User: The target is kinase-associated lipoprotein B from Exiguobacterium.

Target sequence: MNYIRFTYKTGKYFGRLFAERPQGLVVEVLAVEKHPTQGDLHQPNQVDVPLFHIRTALHQHEKITVSPSVVYAYDGEIPAYPDSLRQAFEKDVERLQNKNPQEDAFVRKCLENYKELETIYAKRWA

Starting binder: DIIFKILKKIFKKLAEKHIEKYDDEYAKKIVKMIDKAKTLEDLEIIARQYLENVGSILEEFLMKILLKLIMYFIKNQ

Computed backbone of the complex, before any changes:
Amino acid sequence: MNYIRFTYKTGKYFGRLFAERPQGLVVEVLAVEKHPTQGDLHQPNQVDVPLFHIRTALHQHEKITVSPSVVYAYDGEIPAYPDSLRQAFEKDVERLQNKNPQEDAFVRKCLENYKELETIYAKRWA
Amino acid sequence: DIIFKILKKIFKKLAEKHIEKYDDEYAKKIVKMIDKAKTLEDLEIIARQYLENVGSILEEFLMKILLKLIMYFIKNQ
């Protein structure tokens, strides 16, 4: 079984190669390795941006196109998607809480997003 | 306004296809926001947020076209 790891919009995933196209590799999401960061992709770590967007992790079996440069072979085991999403979510929340949210407005804004993400993910990781 | 109603309907249909495929609670929240939208400017804000979260090439392409149409008619109001 040939699995891959890949990056998409700051999130990291376990998956498999689905197809090769001229514009890139079509990959299928099987599990979440690292949750996407919150905020504007073009202005990271800033709260004073026009839009402070919620970014959600990709769904299990979602197919996307990525550059080959962010794809790596992976020969380990892949966790169940619901468990992987919960673990990635919890790791990011812990990381943000360790960054002193009392003194960092960006961290507080990110944590607010994760509170909403918890409701969005409730069925997905049940 | 007929343009607003058409663009709102198109946007809602794209988000509903995502819900059908994934039972996606985020996309359900997007549909509720679309239903409450009253202006093209409301649709713009929602579309920009939704575009950050679509994964597939087709969805991203269609949403970019939709956003361009929304912006065109905002400028020509």

Reply: Every structure and every shift in binding here comes from prediction, not measurement.

User: What happens in the first round, with binder mutations Lys29 to Tyr and Gly55 to Leu?

Reply: The pair ranks far worse than the starting design, which remains the incumbent. Lys29, in helix 2, forms a salt bridge with target Glu116 and rests against target Ile120, while the loop residue Gly55 hydrogen-bonds through its backbone to target Glu62. The variant cannot be placed reliably, so its contacts are unknown.

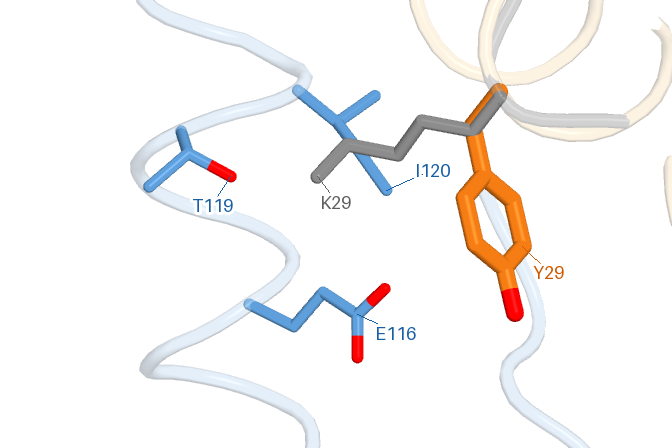
Lys29 to Tyr is overlaid on the earlier pose, with the old side chain gray, the new one orange, and target Glu116, Thr119 and Ile120 blue. Each close-up shows one of several predicted models, with close polar atoms joined by dashes; a bond that most other predictions lack is treated as absent in the text.

User: What about Gln49 to Met with Gly55 to Pro?

Reply: Predicted affinity decreases. Gln49, in helix 3, only grazes target His53 and Ile54, and again no trustworthy binding arrangement emerges. Proline restricts the backbone and lacks an amide hydrogen, which could disrupt the loop's bond to target Glu62, though either mutation may contribute.

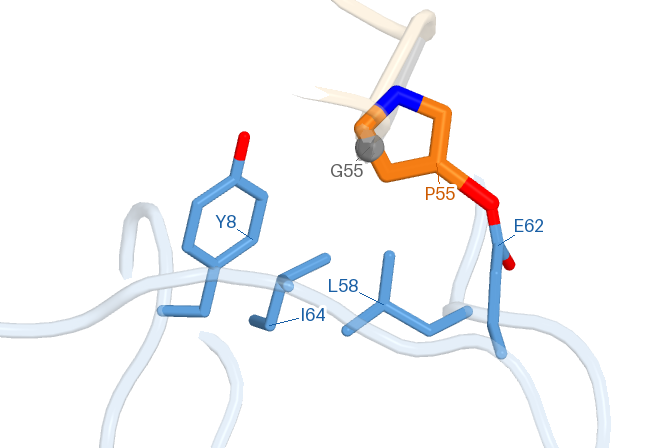
Gly55 to Pro is shown with target Tyr8, Leu58, Glu62 and Ile64.

User: And Gly55 to Leu alone?

Reply: It ranks far worse. This mutation is enough to leave the binder without a dependable placement. The loop probably needs glycine's small size or backbone freedom to approach target Glu62.

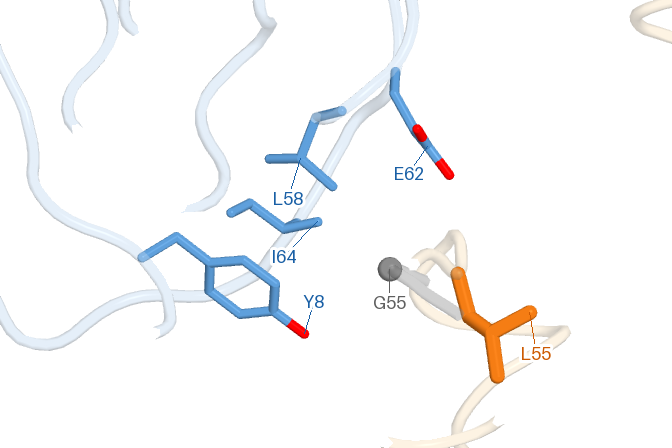
Gly55 to Leu appears beside target Tyr8, Leu58, Glu62 and Ile64.

User: How does a round with Ile45 to Pro and Ile57 to Asp fare?

Reply: It ranks better and becomes the incumbent. In helix 3, Ile45 has no lasting contact, whereas proline lies against target Leu51. In helix 4, position 57 trades packing against target Thr65 for a hydrogen bond, a natural pairing of carboxylate and hydroxyl. Binder Gln49 also reaches target Leu51. Neither mutation can be credited separately.

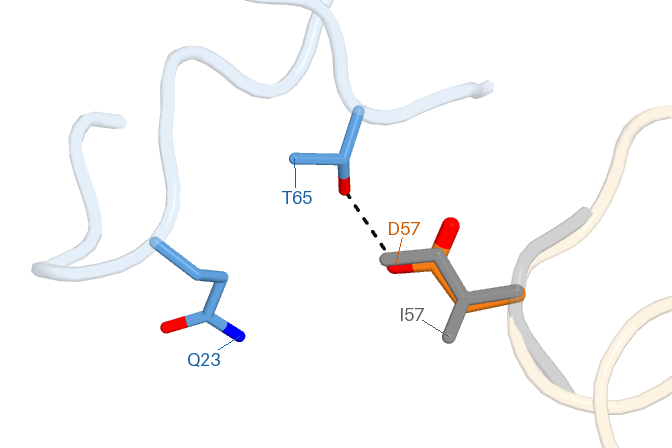
Ile57 to Asp is drawn with target Gln23 and Thr65.

User: What does His18 to Arg do?

Reply: Predicted affinity increases, and the arginine is carried forward. Histidine at this helix 1 position only brushes target His59 and Glu62. The longer, positively charged arginine forms a salt bridge with that glutamate, which plausibly outweighs losses elsewhere, including binder Asp24's bridge to target Arg124.

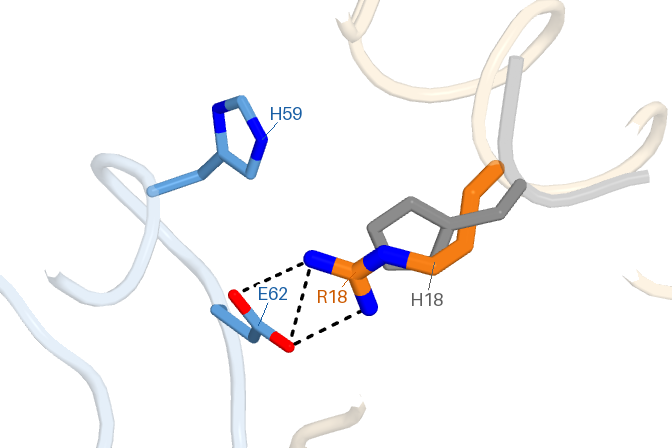
His18 to Arg is shown with target His59 and Glu62.

User: Does Ile30 to Ala change anything?

Reply: The ranking hardly moves, so the incumbent stays. Neither side chain at this helix 2 position keeps steady contact with the target, which fits the indifference to size.

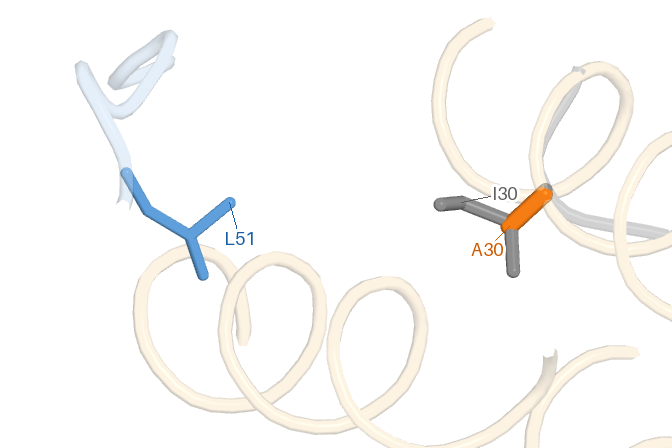
Ile30 to Ala appears with target Leu51.

User: What comes of Gln49 to Lys with Asn53 to Gln?

Reply: These helix 3 mutations are expected to hurt binding. In the incumbent, Gln49 hydrogen-bonds to the backbone of target Leu51, His53 and Ile54, while lysine merely skims the histidine. Glutamine at 53 keeps a hydrogen bond to target Thr56 but loses asparagine's bonds to the backbone of target Ile54 and Thr56. This target loop seems to favor amides of particular lengths.

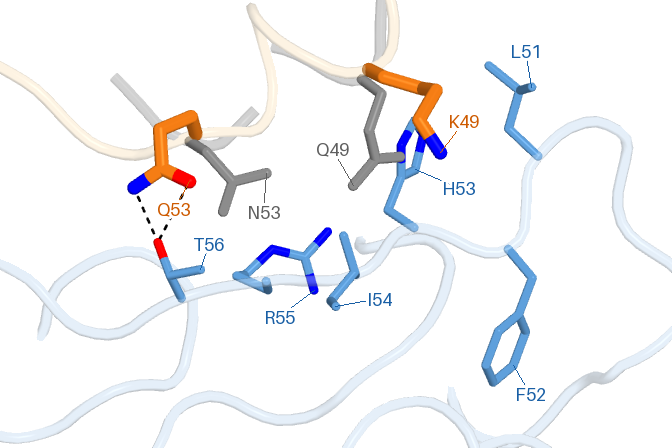
Gln49 to Lys and Asn53 to Gln are drawn along target Leu51 through Thr56.

User: How about Lys29 to Arg and Val54 to Ile?

Reply: This round ranks about level with the incumbent, and neither mutation is kept. Arginine preserves lysine's salt bridge to target Glu116, hydrogen bond to target Thr119 and packing against target Ile120. At loop position 54, both side chains scarcely meet the target.

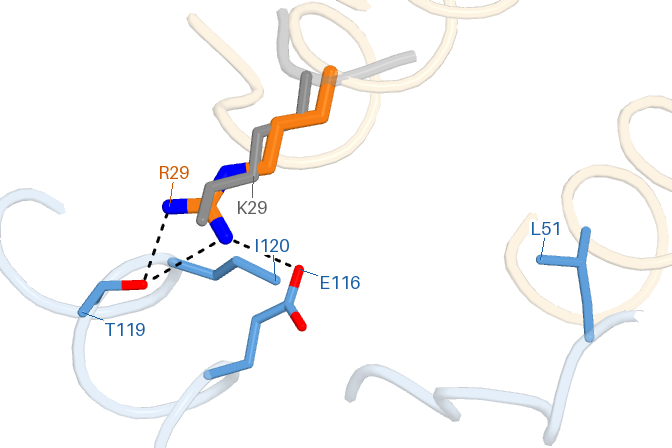
Lys29 to Arg is shown with target Leu51, Glu116, Thr119 and Ile120.

User: What about Tyr26 to Met with Glu52 to Asp?

Reply: The pair is expected to help binding, making a new incumbent. In helix 2, methionine retains tyrosine's packing against target Ile54, Thr56 and Ile120, though not target Leu51. In helix 3, Glu52's salt bridge to target Arg55 gives way to a broader network: aspartate hydrogen-bonds to target His53 and the backbone of target Leu41, and bonds through its own backbone to target Arg55. The shorter acid may fit these loops better despite the nearby negative charge of target Asp40, but its effect is not isolated.

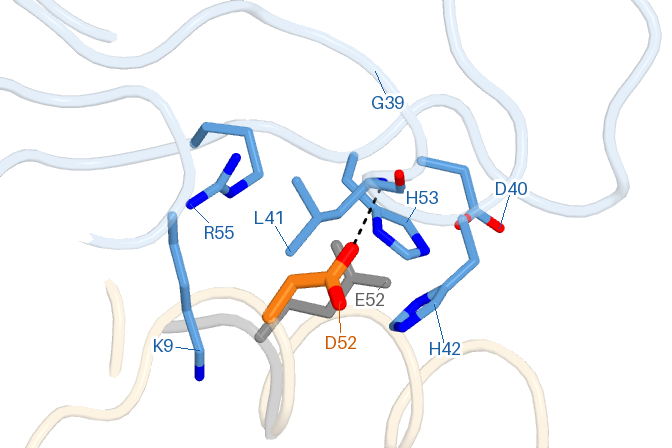
Glu52 to Asp appears among target Asp40, Leu41, His53 and Arg55.

User: And a round with Asp24 to Asn and Asp52 to Thr?

Reply: Predicted affinity decreases sharply. Asparagine at loop position 24 still hydrogen-bonds to target His59, although it no longer packs there. Threonine at 52 only leans on target His53, losing aspartate's hydrogen bonds to target Leu41, His53 and Arg55. That lost network looks the likelier cause.

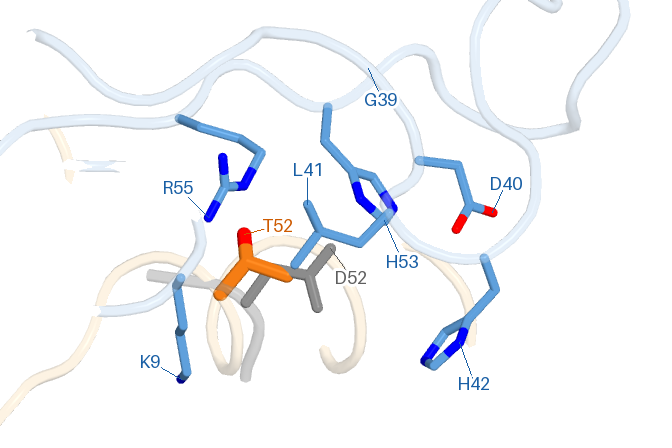
Asp52 to Thr is drawn with target Asp40, Leu41, His53 and Arg55.

User: What follows from binder Pro45 to Phe and binder Leu51 to Gln?

Reply: This helix 3 pair ranks far worse. Phenylalanine meets target Leu51 as proline does, but binder Gln49 loses its packing against target Leu51 and His53. Binder position 51 also loses its backbone hydrogen bond to target Lys9. A bulky ring or a polar replacement for leucine could shift the helix, but this round cannot separate them.

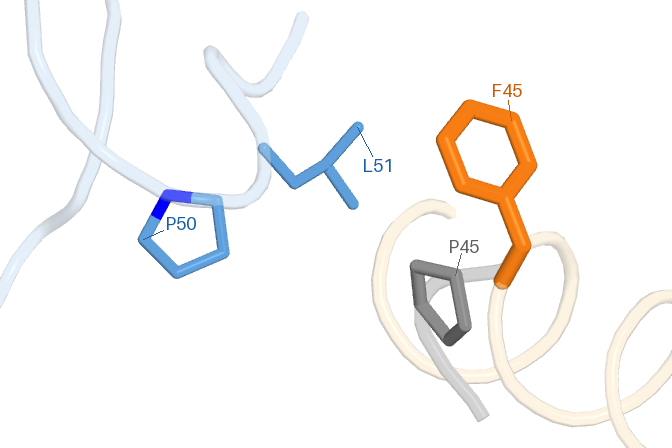
Pro45 to Phe is shown beside target Pro50 and Leu51.

User: How do Ile46 to Tyr and Glu60 to Tyr fare?

Reply: Predicted affinity is about unchanged, and the incumbent holds. Tyr46, in helix 3, settles against target Leu51, which isoleucine hardly reaches. In helix 4, Tyr60 gives up glutamate's hydrogen bond to target Tyr8 and salt bridge to target Lys9. The gain and loss may cancel, or both may matter little.

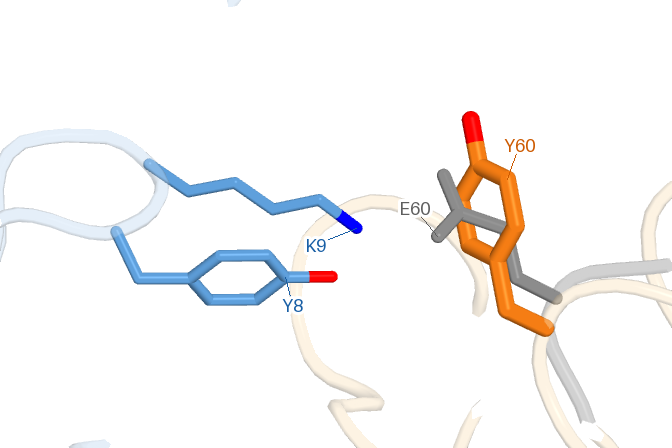
Glu60 to Tyr appears with target Tyr8 and Lys9.

User: What about Val54 to Ile by itself?

Reply: It ranks much the same and is not adopted. Valine hydrogen-bonds to target Lys9, and isoleucine adds a bond to target Tyr8. These bonds use the binder's backbone, so the extra side-chain carbon apparently offers little.

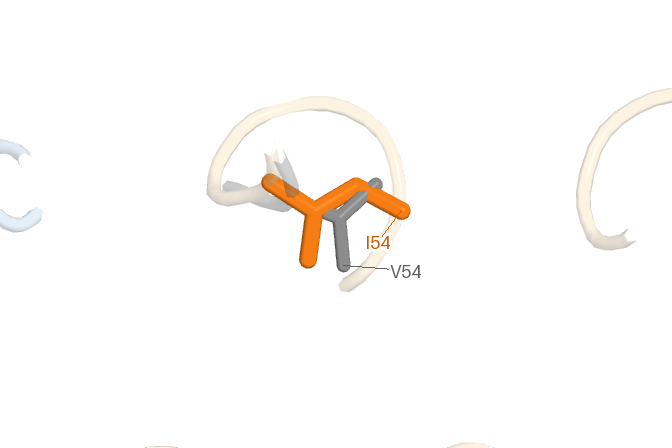
Val54 to Ile is shown with no target residue near enough to draw.

User: And Asp23 to Leu with Lys29 to Arg?

Reply: No real change in binding is expected, so the incumbent remains. The loop residue Asp23 has only a glancing contact with target Lys123, and leucine finds no steady partner. Arginine again keeps the bridge to target Glu116 and the packing against target Ile120, suggesting that either long, positive side chain serves.

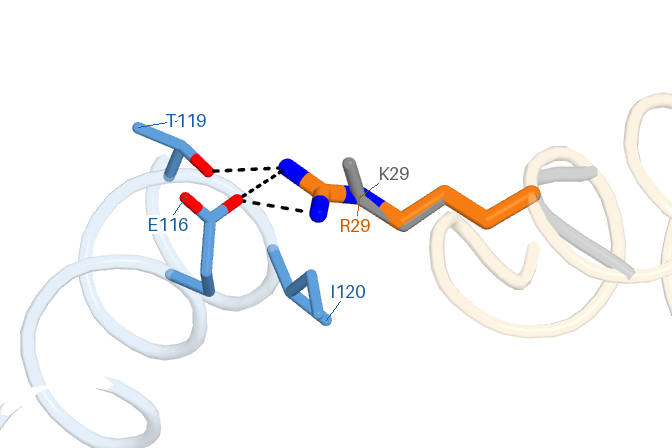
Lys29 to Arg is drawn with target Glu116, Thr119 and Ile120.

User: What does Val54 to Tyr do?

Reply: The round is roughly a tie, and valine stays. The backbone hydrogen bond to target Lys9 survives the much larger side chain, again suggesting that this position works through its main chain.

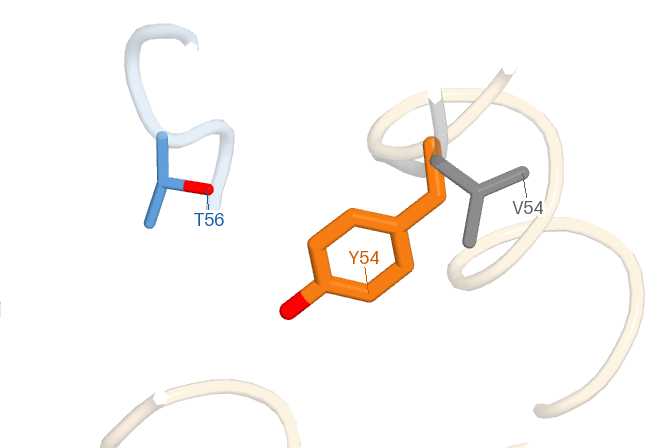
Val54 to Tyr appears beside target Thr56.

User: How about Lys29 to Leu with Asp52 to Met?

Reply: Together they are expected to hurt binding badly. Leucine still touches target Ile120 but cannot form a salt bridge with target Glu116. Methionine lies against target Leu41 and His53 without aspartate's hydrogen bonds. Packing appears a poor substitute for polar contacts at one or both sites.

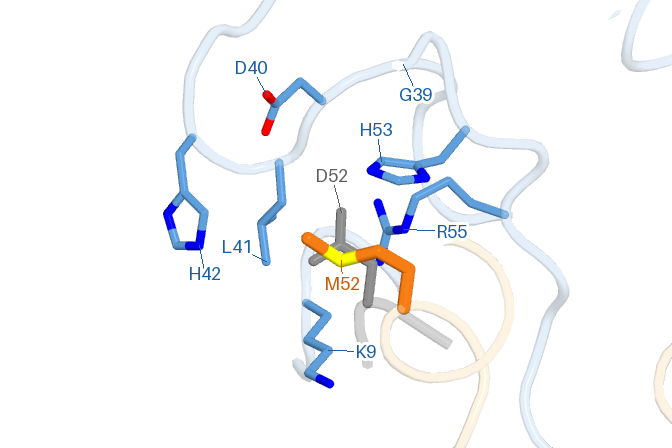
Asp52 to Met is shown among target Asp40, Leu41, His53 and Arg55.

User: What if Asp52 to Met comes with Arg18 to His?

Reply: That also ranks far worse. Histidine gives up the salt bridge to target Glu62, undoing an earlier gain. Methionine keeps its backbone bond to target Arg55 but makes no hydrogen bond to target Leu41 or His53. Every round that replaces Asp52 fares very poorly, which implicates this residue, although a second mutation is always present.

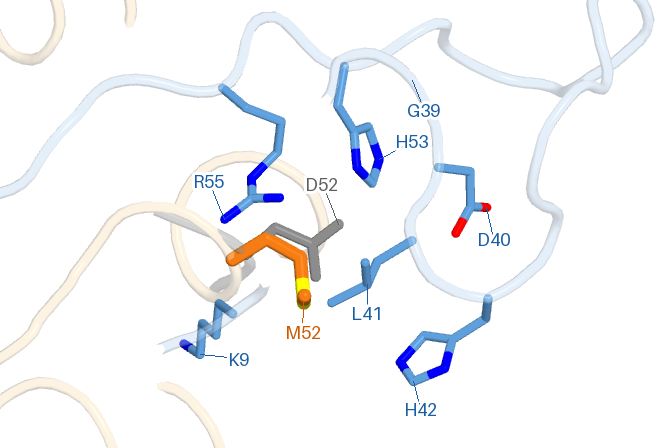
Asp52 to Met is drawn with target Lys9, Leu41, His53 and Arg55.

User: What happens with Tyr22 to Phe and Glu59 to Asp?

Reply: Predicted affinity holds about steady, and neither is kept. In helix 1, phenylalanine rests against target His59 and Glu62 just as tyrosine does, so the hydroxyl seems dispensable. In helix 4, shortening Glu59 withdraws a negative charge from near target Glu62, with no evident benefit.

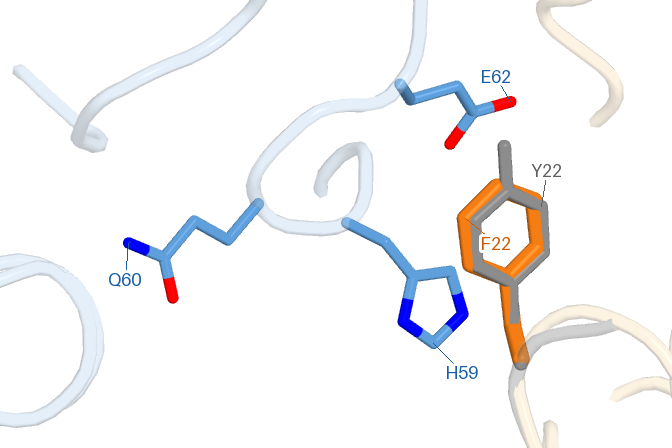
Tyr22 to Phe appears with target His59, Gln60 and Glu62.

User: And Arg18 to Gln with Asp24 to Leu?

Reply: A large decrease in affinity is predicted. Neither new residue keeps steady contact with the target. Neutral glutamine loses the salt bridge to target Glu62, and leucine loses both the hydrogen bond and the packing with target His59. Both losses may contribute.

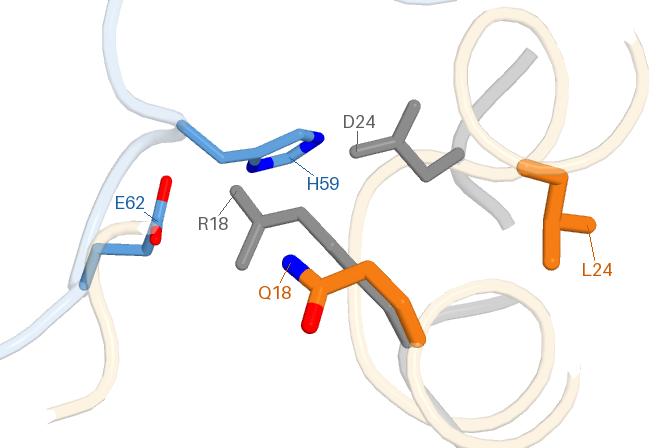
Arg18 to Gln and Asp24 to Leu are shown with target His59 and Glu62.

User: Which design ranks best overall?

Reply: The incumbent carrying His18 to Arg, Tyr26 to Met, Ile45 to Pro, Glu52 to Asp and Ile57 to Asp. It ranks far better than the start, and its interface is predicted with confidence.

Its sequence is: DIIFKILKKIFKKLAEKRIEKYDDEMAKKIVKMIDKAKTLEDLEPIARQYLDNVGSDLEEFLMKILLKLIMYFIKNQ

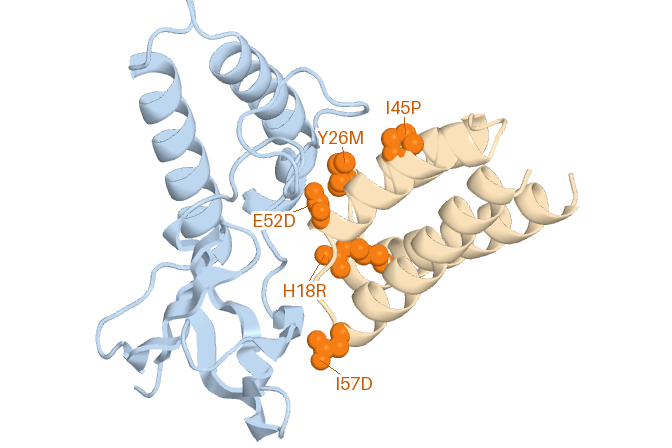
The whole complex shows the target in pale blue and the binder in pale orange, with side chains that differ from the start as orange spheres.

User: What does this target want from a binder?

Reply: The predictions favor closely fitted polar contacts with the target's loops. Binder Asp52 supplies a short acid among target Leu41, His53 and Arg55, while the amides of binder Gln49 and Asn53 bond to the target's backbone. Single mutations give the clearest support to glycine at binder position 55 and arginine at 18, both engaging target Glu62.

Paired mutations suggest, less firmly, that the binder benefits from a positive side chain at 29 for target Glu116, aspartate at 24 for target His59, and aspartate at 57 for target Thr65. The favored packing comes from an aromatic ring at 22, methionine at 26 against target Ile54 and Ile120, and proline at 45 against target Leu51. Binder positions 23, 30 and 54 tolerate the replacements tried.

The predictions argue against enlarging binder Gly55, exchanging Asp52 for a neutral residue, or removing the charge of Arg18. They also disfavor a bulky ring at binder position 45 combined with a polar residue at 51.